The target is a DUF2384 domain-containing protein from Verrucomicrobiales, possibly a single domain of it.

Target sequence: MNKVREGLSFDEFHAMQEIPGVTEEKMGALLGMSRATLHRRKNTGFLDRAESDRLVRYARVFRTVRDFHRNQETAARWLNSPEMAFNYENPLDYADTEIGAREVEALIWRIENGVPN

Starting antibody Fv, numbered sequentially along each chain: VH: EVQLQESGPSLVKPSQTLSLTCSVTGDAISIKVWSWIRKFPGNKLEYMGYIDKDGDTYYHPSLKSRISITRDTSKNQYYLQLNSVTTEDTATYYCASMSDAVWGAGTTVTVSS VL: DIVLTQSPATLSVTPGDSVSLSCRASQSIGSYLHWYQQKSHESPRLLIKYAKKLMSGIPSRFSGSGSGTDFTLSINSVETEDFGMYFCQQDLEEPMTFGGGTKLEIK

Predicted starting complex, target first:
Amino acid sequence: MNKVREGLSFDEFHAMQEIPGVTEEKMGALLGMSRATLHRRKNTGFLDRAESDRLVRYARVFRTVRDFHRNQETAARWLNSPEMAFNYENPLDYADTEIGAREVEALIWRIENGVPN
Amino acid sequence: EVQLQESGPSLVKPSQTLSLTCSVTGDAISIKVWSWIRKFPGNKLEYMGYIDKDGDTYYHPSLKSRISITRDTSKNQYYLQLNSVTTEDTATYYCASMSDAVWGAGTTVTVSS
Amino acid sequence: DIVLTQSPATLSVTPGDSVSLSCRASQSIGSYLHWYQQKSHESPRLLIKYAKKLMSGIPSRFSGSGSGTDFTLSINSVETEDFGMYFCQQDLEEPMTFGGGTKLEIK
Repeated sequence: MNKVREGLSFDEFHAMQEIPGVTEEKMGALLGMSRATLHRRKNTGFLDRAESDRLVRYARVFRTVRDFHRNQETAARWLNSPEMAFNYENPLDYADTEIGAREVEALIWRIENGVPN
Repeated sequence: EVQLQESGPSLVKPSQTLSLTCSVTGDAISIKVWSWIRKFPGNKLEYMGYIDKDGDTYYHPSLKSRISITRDTSKNQYYLQLNSVTTEDTATYYCASMSDAVWGAGTTVTVSS
Repeated sequence: DIVLTQSPATLSVTPGDSVSLSCRASQSIGSYLHWYQQKSHESPRLLIKYAKKLMSGIPSRFSGSGSGTDFTLSINSVETEDFGMYFCQQDLEEPMTFGGGTKLEIK
């Protein structure tokens, strides 16, 4: 059945957008969308498979960061601020690959446990 | 609720080995990083080392030739061994979980003839 | 080794005063700076993690600020239970190090 193969809903896109506190355009760009593609996804109400897979990766990272900070505004600020461990790249931008996303999660673990690089 | 308790001798002679035990309750030691920290007379703190979930250790470079941190997961305990002690090793010794932000009560060890 | 220099060594205040305690790192440590309180005959208690994160159960009169090399622990309206030693600690790199401490005492 095609519903099993459908991508995530645009409501799920908006739920994830709120955690880093970014614009709809920025969140779309993180998922690999052009402005035109973003417009089409808003109209259809669903993401494609590749966009959905990327959203799942970001959801994993965002949950880890939010749980560490216990405050969504603080989590958003951290995701959007230069991080020394990432050569002053923002953690949000660093998480644009699977390897980068895992490194963001590992950094949170190291901070929690007091373990340096 | 995680709790840690140090145990061991309060007096050790110079050149002997100091051995301390940290007993952990409320969580399994096999899943976290467990530390030893000491406080000297005069309120100077030193991070001595840790043992991680894989059994790998970190030791302060000044102690590396004399220190050993080990664990026994079946007893839920981890251990500090400090060889060849001198009076400069007189301190209050703490075990700690940094992730839980929980420290033991501390045990004062005096190294004296 | 990263040296953490705390100042002043002793701070004498009256309950109700607001105070700031300084910790300076010998090189940039980003936000990898933590604040502990230790009262007489007690274990250290983590107040602030990662420069600014107030730990659960710590009164809101405590706050942390700074990044890089200069860090401040602020106590707004000191209470009698706040007197004791305060330490900063870094874990950016090995060896992990503590500052020399600031003693907060009643005037």

All structures and effects on binding described here come from computer prediction, not from laboratory measurement.

## Step 1: Heavy 50 and 99

Heavy Tyr50 rests on target Val115, while heavy Ser99 touches target Asn113 and hydrogen-bonds to target Glu112, backbone to backbone. Are heavy Y50L and S99R bad news for predicted binding?

Yes, it suffers greatly, and the starting design remains the working design. The variant has no reliable pose. Leucine may lose the ring's reach, or arginine may crowd the target, but the two effects cannot be separated.

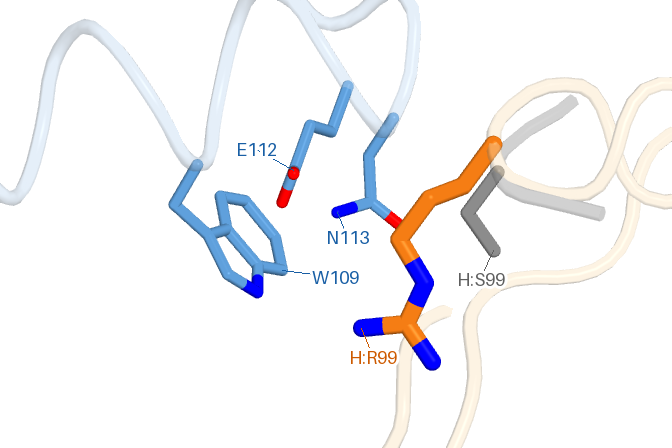
Heavy S99R laid onto the earlier pose near target Trp109, Glu112 and Asn113, with the old side chain gray, the new one orange and the target's residues blue. These views use one predicted model apiece and draw its polar contacts as dashes; the text counts only contacts that most of the models share.

## Step 2: Light 28 and 93

Light Ser28 only grazes target Met84 and Tyr88, and light Glu93 brushes target Pro116. Is the variant with light S28N and E93Y predicted to bind worse than the working design?

Yes, far worse, so both changes are dropped. No dependable pose emerges, and such faint original contacts do not explain the loss.

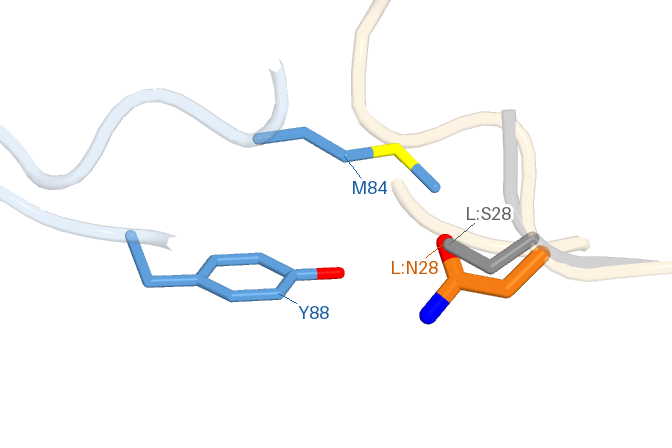
Light S28N laid onto the earlier pose, beside target Met84 and Tyr88.

## Step 3: Light 50 and 92

Light Tyr50, in CDR-L2, lies against target Trp78 and Ile111 and hydrogen-bonds to target Trp78 and Glu83. Light Leu92 touches target Met84. Should light Y50S with L92Q be avoided?

Yes, predicted binding drops, and the pair is discarded. The pose is uncertain. Both changes replace nonpolar surface with a polar side chain, which probably suits these greasy target residues poorly.

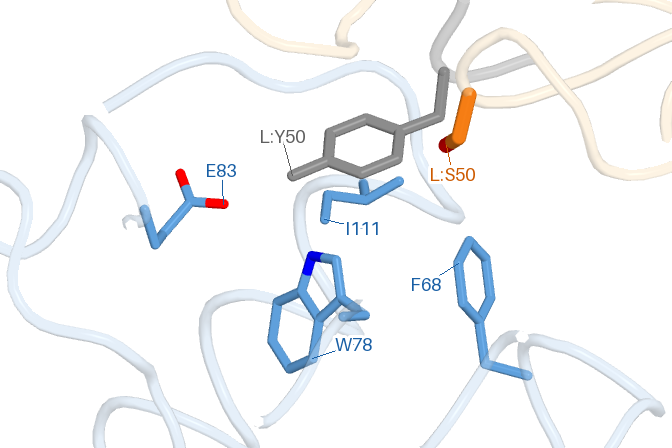
Light Y50S with target Phe68, Trp78, Glu83 and Ile111.

## Step 4: Light 91

Light Asp91, in CDR-L3, sits against target Gly114. Is light D91Y bad news for binding?

No, good news: predicted binding rises, and this becomes the working design. The tyrosine reaches target Ile111 and Val115 as well as Gly114. Light Lys49 gains a salt bridge to target Glu112 but lets go of target Ile111, and heavy Ser99 loses its backbone bond. A likely reason for the gain is that a negative charge is costly to bury in this largely nonpolar spot.

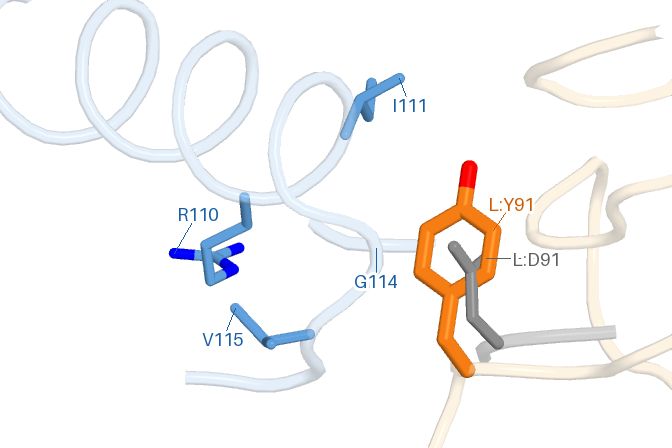
Light D91Y with target Arg110, Ile111, Gly114 and Val115.

## Step 5: Light 91

Light Tyr91 now spans target Ile111, Gly114 and Val115. Is the light Y91T variant worse at binding the target?

No, it is predicted to be about equivalent, and the working design keeps tyrosine. Threonine touches only target Gly114. The light Lys49 salt bridge goes, but heavy Ser99 recovers its backbone bond, light Lys49 returns to target Ile111, and heavy Met98 meets target Gly114. Since a small neutral residue does as well, removing the aspartate may matter more than adding a ring.

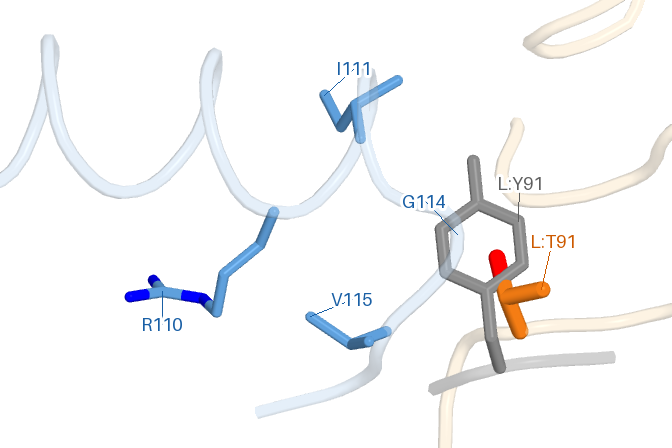
Light Y91T with target Arg110, Ile111, Gly114 and Val115.

## Step 6: Light 50

Light Tyr50 still nestles against target Trp78 and Ile111, with hydrogen bonds to target Trp78 and Glu83. Should light Y50V be avoided?

Yes, predicted binding falls steeply, so tyrosine stays. The variant finds no convincing pose, and here a single change is responsible. Valine is nonpolar too, which suggests that the site needs the tyrosine's broad ring, its hydroxyl, or both.

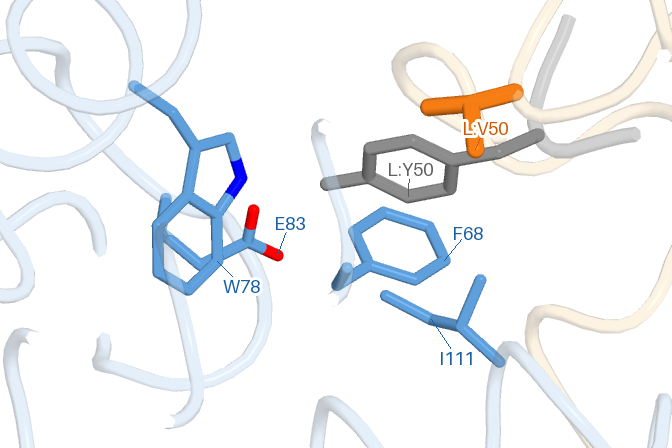
Light Y50V laid onto the earlier pose, with target Phe68, Trp78, Glu83 and Ile111.

## Step 7: Heavy 33 and 99, light 30 and 50

Heavy Val33 touches target Trp109 and Asn113, and heavy Ser99 also meets Asn113. Light Gly30 skims target Met84, while light Tyr50 holds target Trp78, Glu83 and Ile111. Are heavy V33G and S99R with light G30K and Y50Q bad news for binding?

Yes, predicted binding suffers badly, and none is kept. There is no trustworthy pose. Losing light Tyr50 could be enough, judging by step 6, though the other changes may contribute.

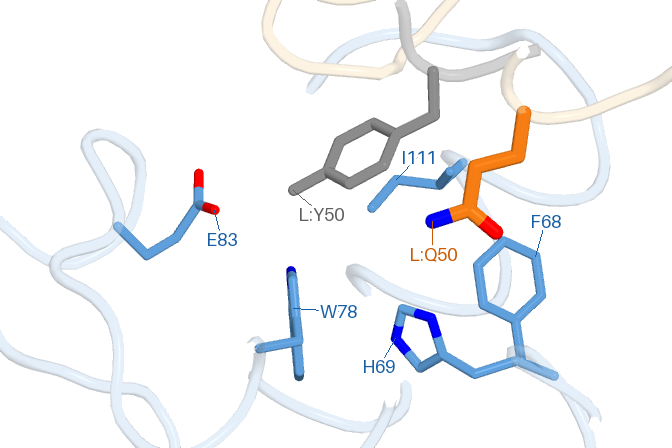
Light Y50Q with target Phe68, His69, Trp78, Glu83 and Ile111.

## Step 8: Heavy 58 and light 53

Heavy Tyr58 has no lasting contact with the target, and light Lys53 leans on target Phe68. Is the variant with heavy Y58T and light K53I a worse binder than the working design?

No, it is predicted to be better, and both changes carry forward. Heavy Thr58 stays clear of the target, while light Ile53 touches target Phe68 and His69. Light Lys49 also settles on Phe68, losing its hydrogen bond to the backbone of target Glu112. Isoleucine plausibly suits an aromatic neighbour better than charged lysine does, but neither change is tested alone.

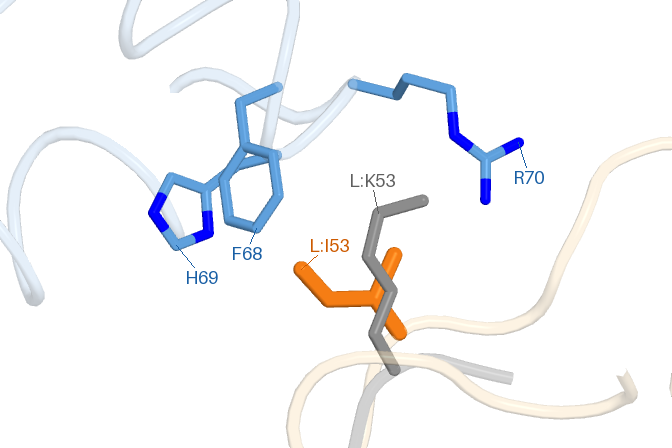
Light K53I with target Phe68, His69 and Arg70.

## Step 9: Heavy 101 and light 96

Heavy Ala101, in CDR-H3, makes no steady contact, and light Met96 lies against target Val115 and Pro116. Should heavy A101K with light M96W be avoided?

Yes, as a pair they sharply lower predicted binding and are set aside. With no reliable pose, this step alone cannot say which change does the damage.

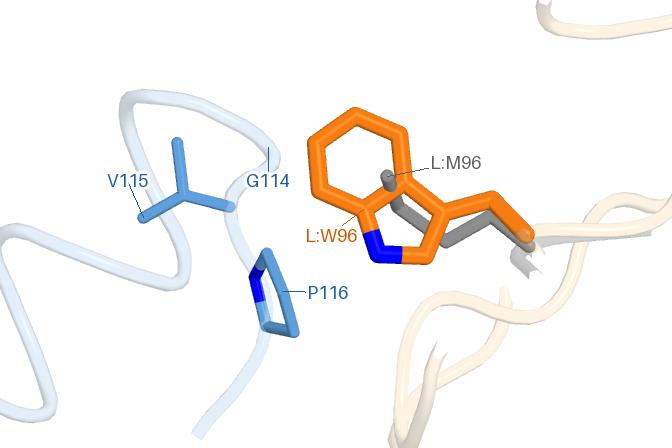
Light M96W with target Gly114, Val115 and Pro116.

## Step 10: Light 96

Light Met96 keeps its place on target Val115 and Pro116. Is light M96W by itself bad news for binding?

Yes, predicted binding collapses, and methionine stays. Again no pose is dependable. A rigid, bulky tryptophan probably cannot fit where flexible methionine does. This change is enough to account for step 9, leaving the effect of heavy A101K open.

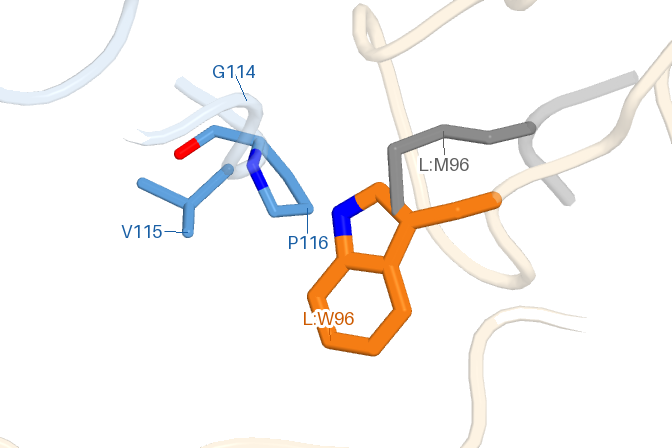
Light M96W as a single change, with target Gly114, Val115 and Pro116.

## Step 11: Heavy 53 and 57, light 55 and 91

Heavy Lys53 touches target Trp109, and heavy Thr57 has no regular partner. Light Met55 grazes target Arg70, and light Tyr91 covers target Ile111, Gly114 and Val115. Is the variant with heavy K53N and T57I plus light M55L and Y91F worse at binding?

No, the prediction is better, and all four enter the working design. Heavy Asn53 still meets target Trp109, heavy Ile57 stays out of contact, and light Leu55 still grazes target Arg70. Light Phe91 keeps target Ile111 and Gly114 but leaves Val115. The contacts offer no clear explanation for the gain.

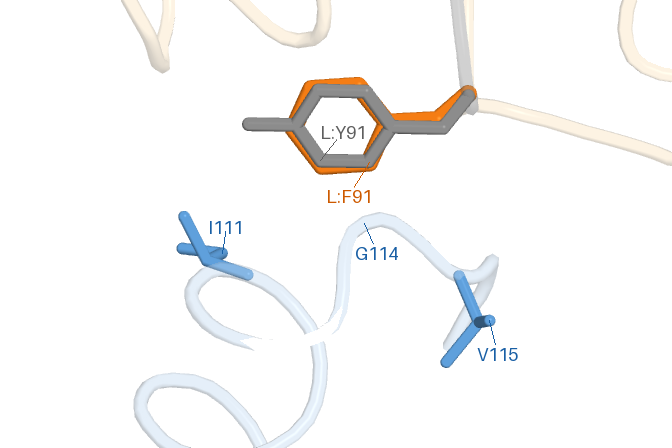
Light Y91F with target Ile111, Gly114 and Val115.

## Step 12: Light 55 and 91

Light Leu55 brushes target Arg70, and light Phe91 rests on target Ile111 and Gly114. Should light L55Y with F91Q be avoided?

Not necessarily; the pair is roughly neutral in the prediction, and the working design stands. Light Tyr55 has no steady contact. Light Gln91 touches target Ile111, Gly114 and Val115 and hydrogen-bonds to the backbone of target Arg110 and Val115. Elsewhere, light Tyr32 gains a hydrogen bond to target Asn117, while heavy Val33 and Met98 lose interactions with target Asn113. Gains and losses may cancel, and position 91 again seems to tolerate an uncharged polar residue.

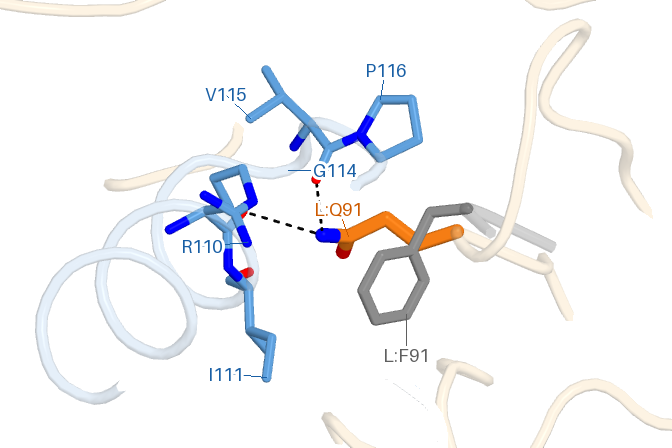
Light F91Q with target Arg110, Ile111, Gly114, Val115 and Pro116.

## Step 13: Light 50 and 94

Light Tyr50 now packs against target Phe68, Trp78 and Ile111 and hydrogen-bonds to target Trp78 and Glu83. Light Glu94 touches target Pro116. Are light Y50L and E94Y bad news for binding?

Yes, predicted binding suffers, and neither is retained. Light Tyr94 still meets target Pro116, but light Leu50 keeps only target Ile111 and forms no hydrogen bonds. Light Ile53 also slips off target Phe68. The missing tyrosine at 50 is the likelier cause, in keeping with step 6.

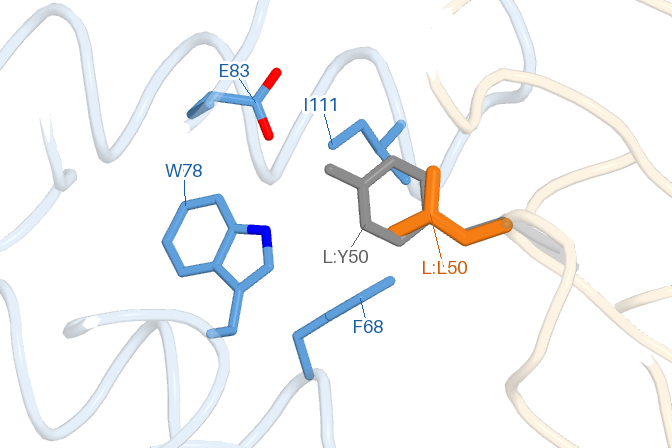
Light Y50L with target Phe68, Trp78, Glu83 and Ile111.

## Step 14: Heavy 52 and 101

Neither heavy Asp52, in CDR-H2, nor heavy Ala101 touches the target consistently. Is the variant with heavy D52L and A101K worse at binding than the working design?

No, it is predicted to be better, and both changes are adopted. Heavy Leu52 packs against target Val115, and heavy Lys101 forms a salt bridge with target Glu112 and hydrogen-bonds to its backbone. Heavy Tyr50 reaches target Pro116, and heavy Ser99 replaces heavy Val33 in hydrogen-bonding to target Asn113. Light Tyr50 loses its bond to target Glu83. Each new side chain complements its partner, nonpolar with nonpolar and positive with negative, so either or both may help.

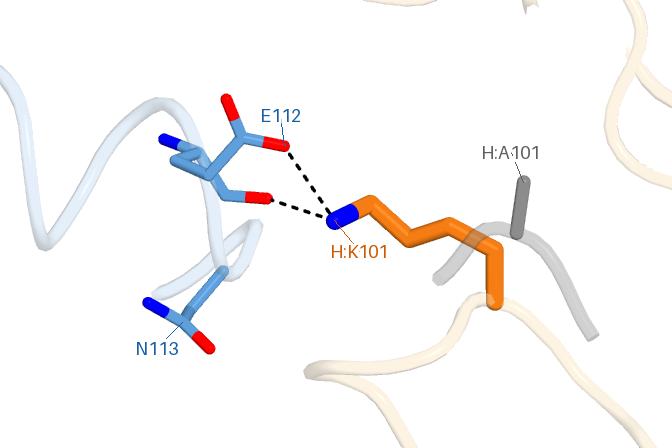
Heavy A101K with target Glu112 and Asn113.

## Step 15: Heavy 50 and light 55

Heavy Tyr50 lies across target Val115 and Pro116, and light Leu55 skims target Arg70. Should heavy Y50V with light L55Y be avoided?

Yes, predicted binding drops, and the working design is unchanged. Neither new residue holds a steady contact. Because L55Y appears in the neutral pair of step 12, suspicion falls on the valine, which is probably too short to replace the ring.

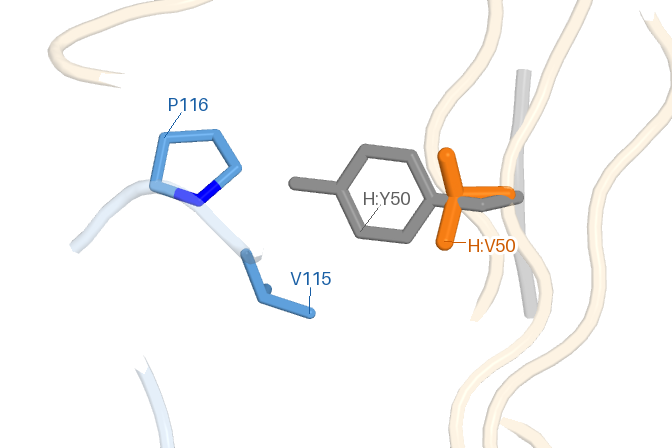
Heavy Y50V with target Val115 and Pro116.

## Step 16: Light 29 and 91

Light Ile29 just brushes target Met84, and light Phe91 sits on target Ile111 and Gly114. Are light I29V and F91Y bad news for binding?

Yes, predicted binding declines, and both are dropped. The new residues touch the same partners as the old, so the contacts do not explain it. The added hydroxyl may be awkward to bury, or valine may support CDR-L1 less well.

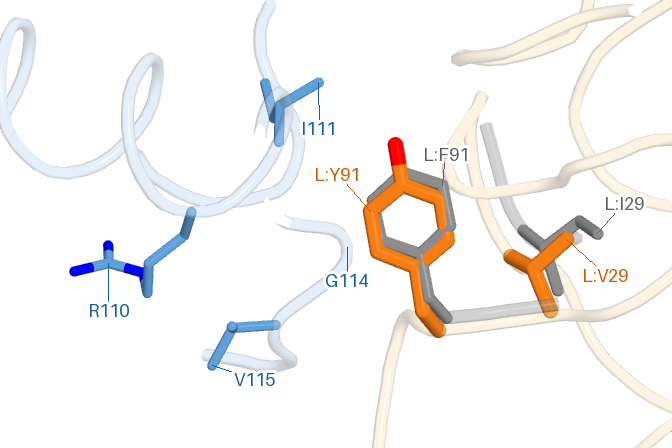
Light F91Y and I29V, shown with target Arg110, Ile111, Gly114 and Val115.

## What the predictions favor

The best design is that of step 14, which has a confidently modelled interface and is predicted to bind far better than the start. It carries heavy D52L, K53N, T57I, Y58T and A101K, and light K53I, M55L and D91F.

Final sequence: VH: EVQLQESGPSLVKPSQTLSLTCSVTGDAISIKVWSWIRKFPGNKLEYMGYILNDGDITYHPSLKSRISITRDTSKNQYYLQLNSVTTEDTATYYCASMSDKVWGAGTTVTVSS VL: DIVLTQSPATLSVTPGDSVSLSCRASQSIGSYLHWYQQKSHESPRLLIKYAKILLSGIPSRFSGSGSGTDFTLSINSVETEDFGMYFCQQFLEEPMTFGGGTKLEIK

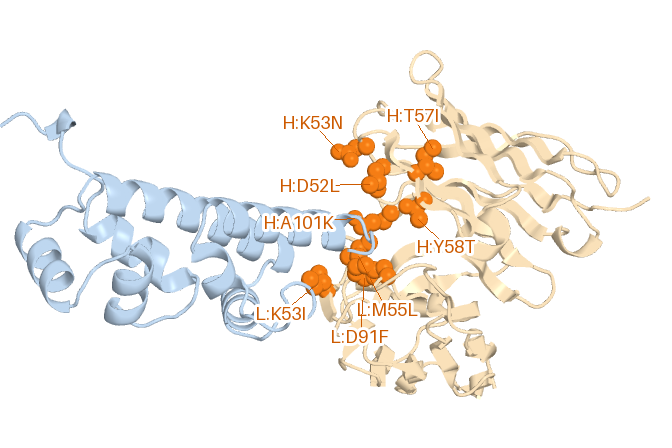
The whole final complex, with the target pale blue, the binder pale orange and side chains that differ from the start as orange spheres.

The predictions favor tyrosine at light 50, against target Phe68, His69, Trp78 and Ile111, with nonpolar light Ile53 alongside. Light Tyr32 supplies a hydrogen bond to target Glu83. Light 91, facing target Ile111 and Gly114, appears to need an uncharged side chain: phenylalanine is in the best design, but tyrosine, threonine and glutamine are also accommodated.

Target Val115 and Pro116 favor nonpolar cover from heavy Tyr50, Leu52 and Met98 and light Met96. Target Glu112 pairs with positive charges at light 49 and heavy 101, while small heavy Val33 and Ser99 fit against target Asn113.

The clearest things to avoid are replacing light Tyr50, putting tryptophan at light 96 and leaving aspartate at light 91. Shrinking heavy Tyr50, placing arginine at heavy 99 and pairing light S28N with E93Y are also disfavored in the predictions, though that evidence comes only from combined changes.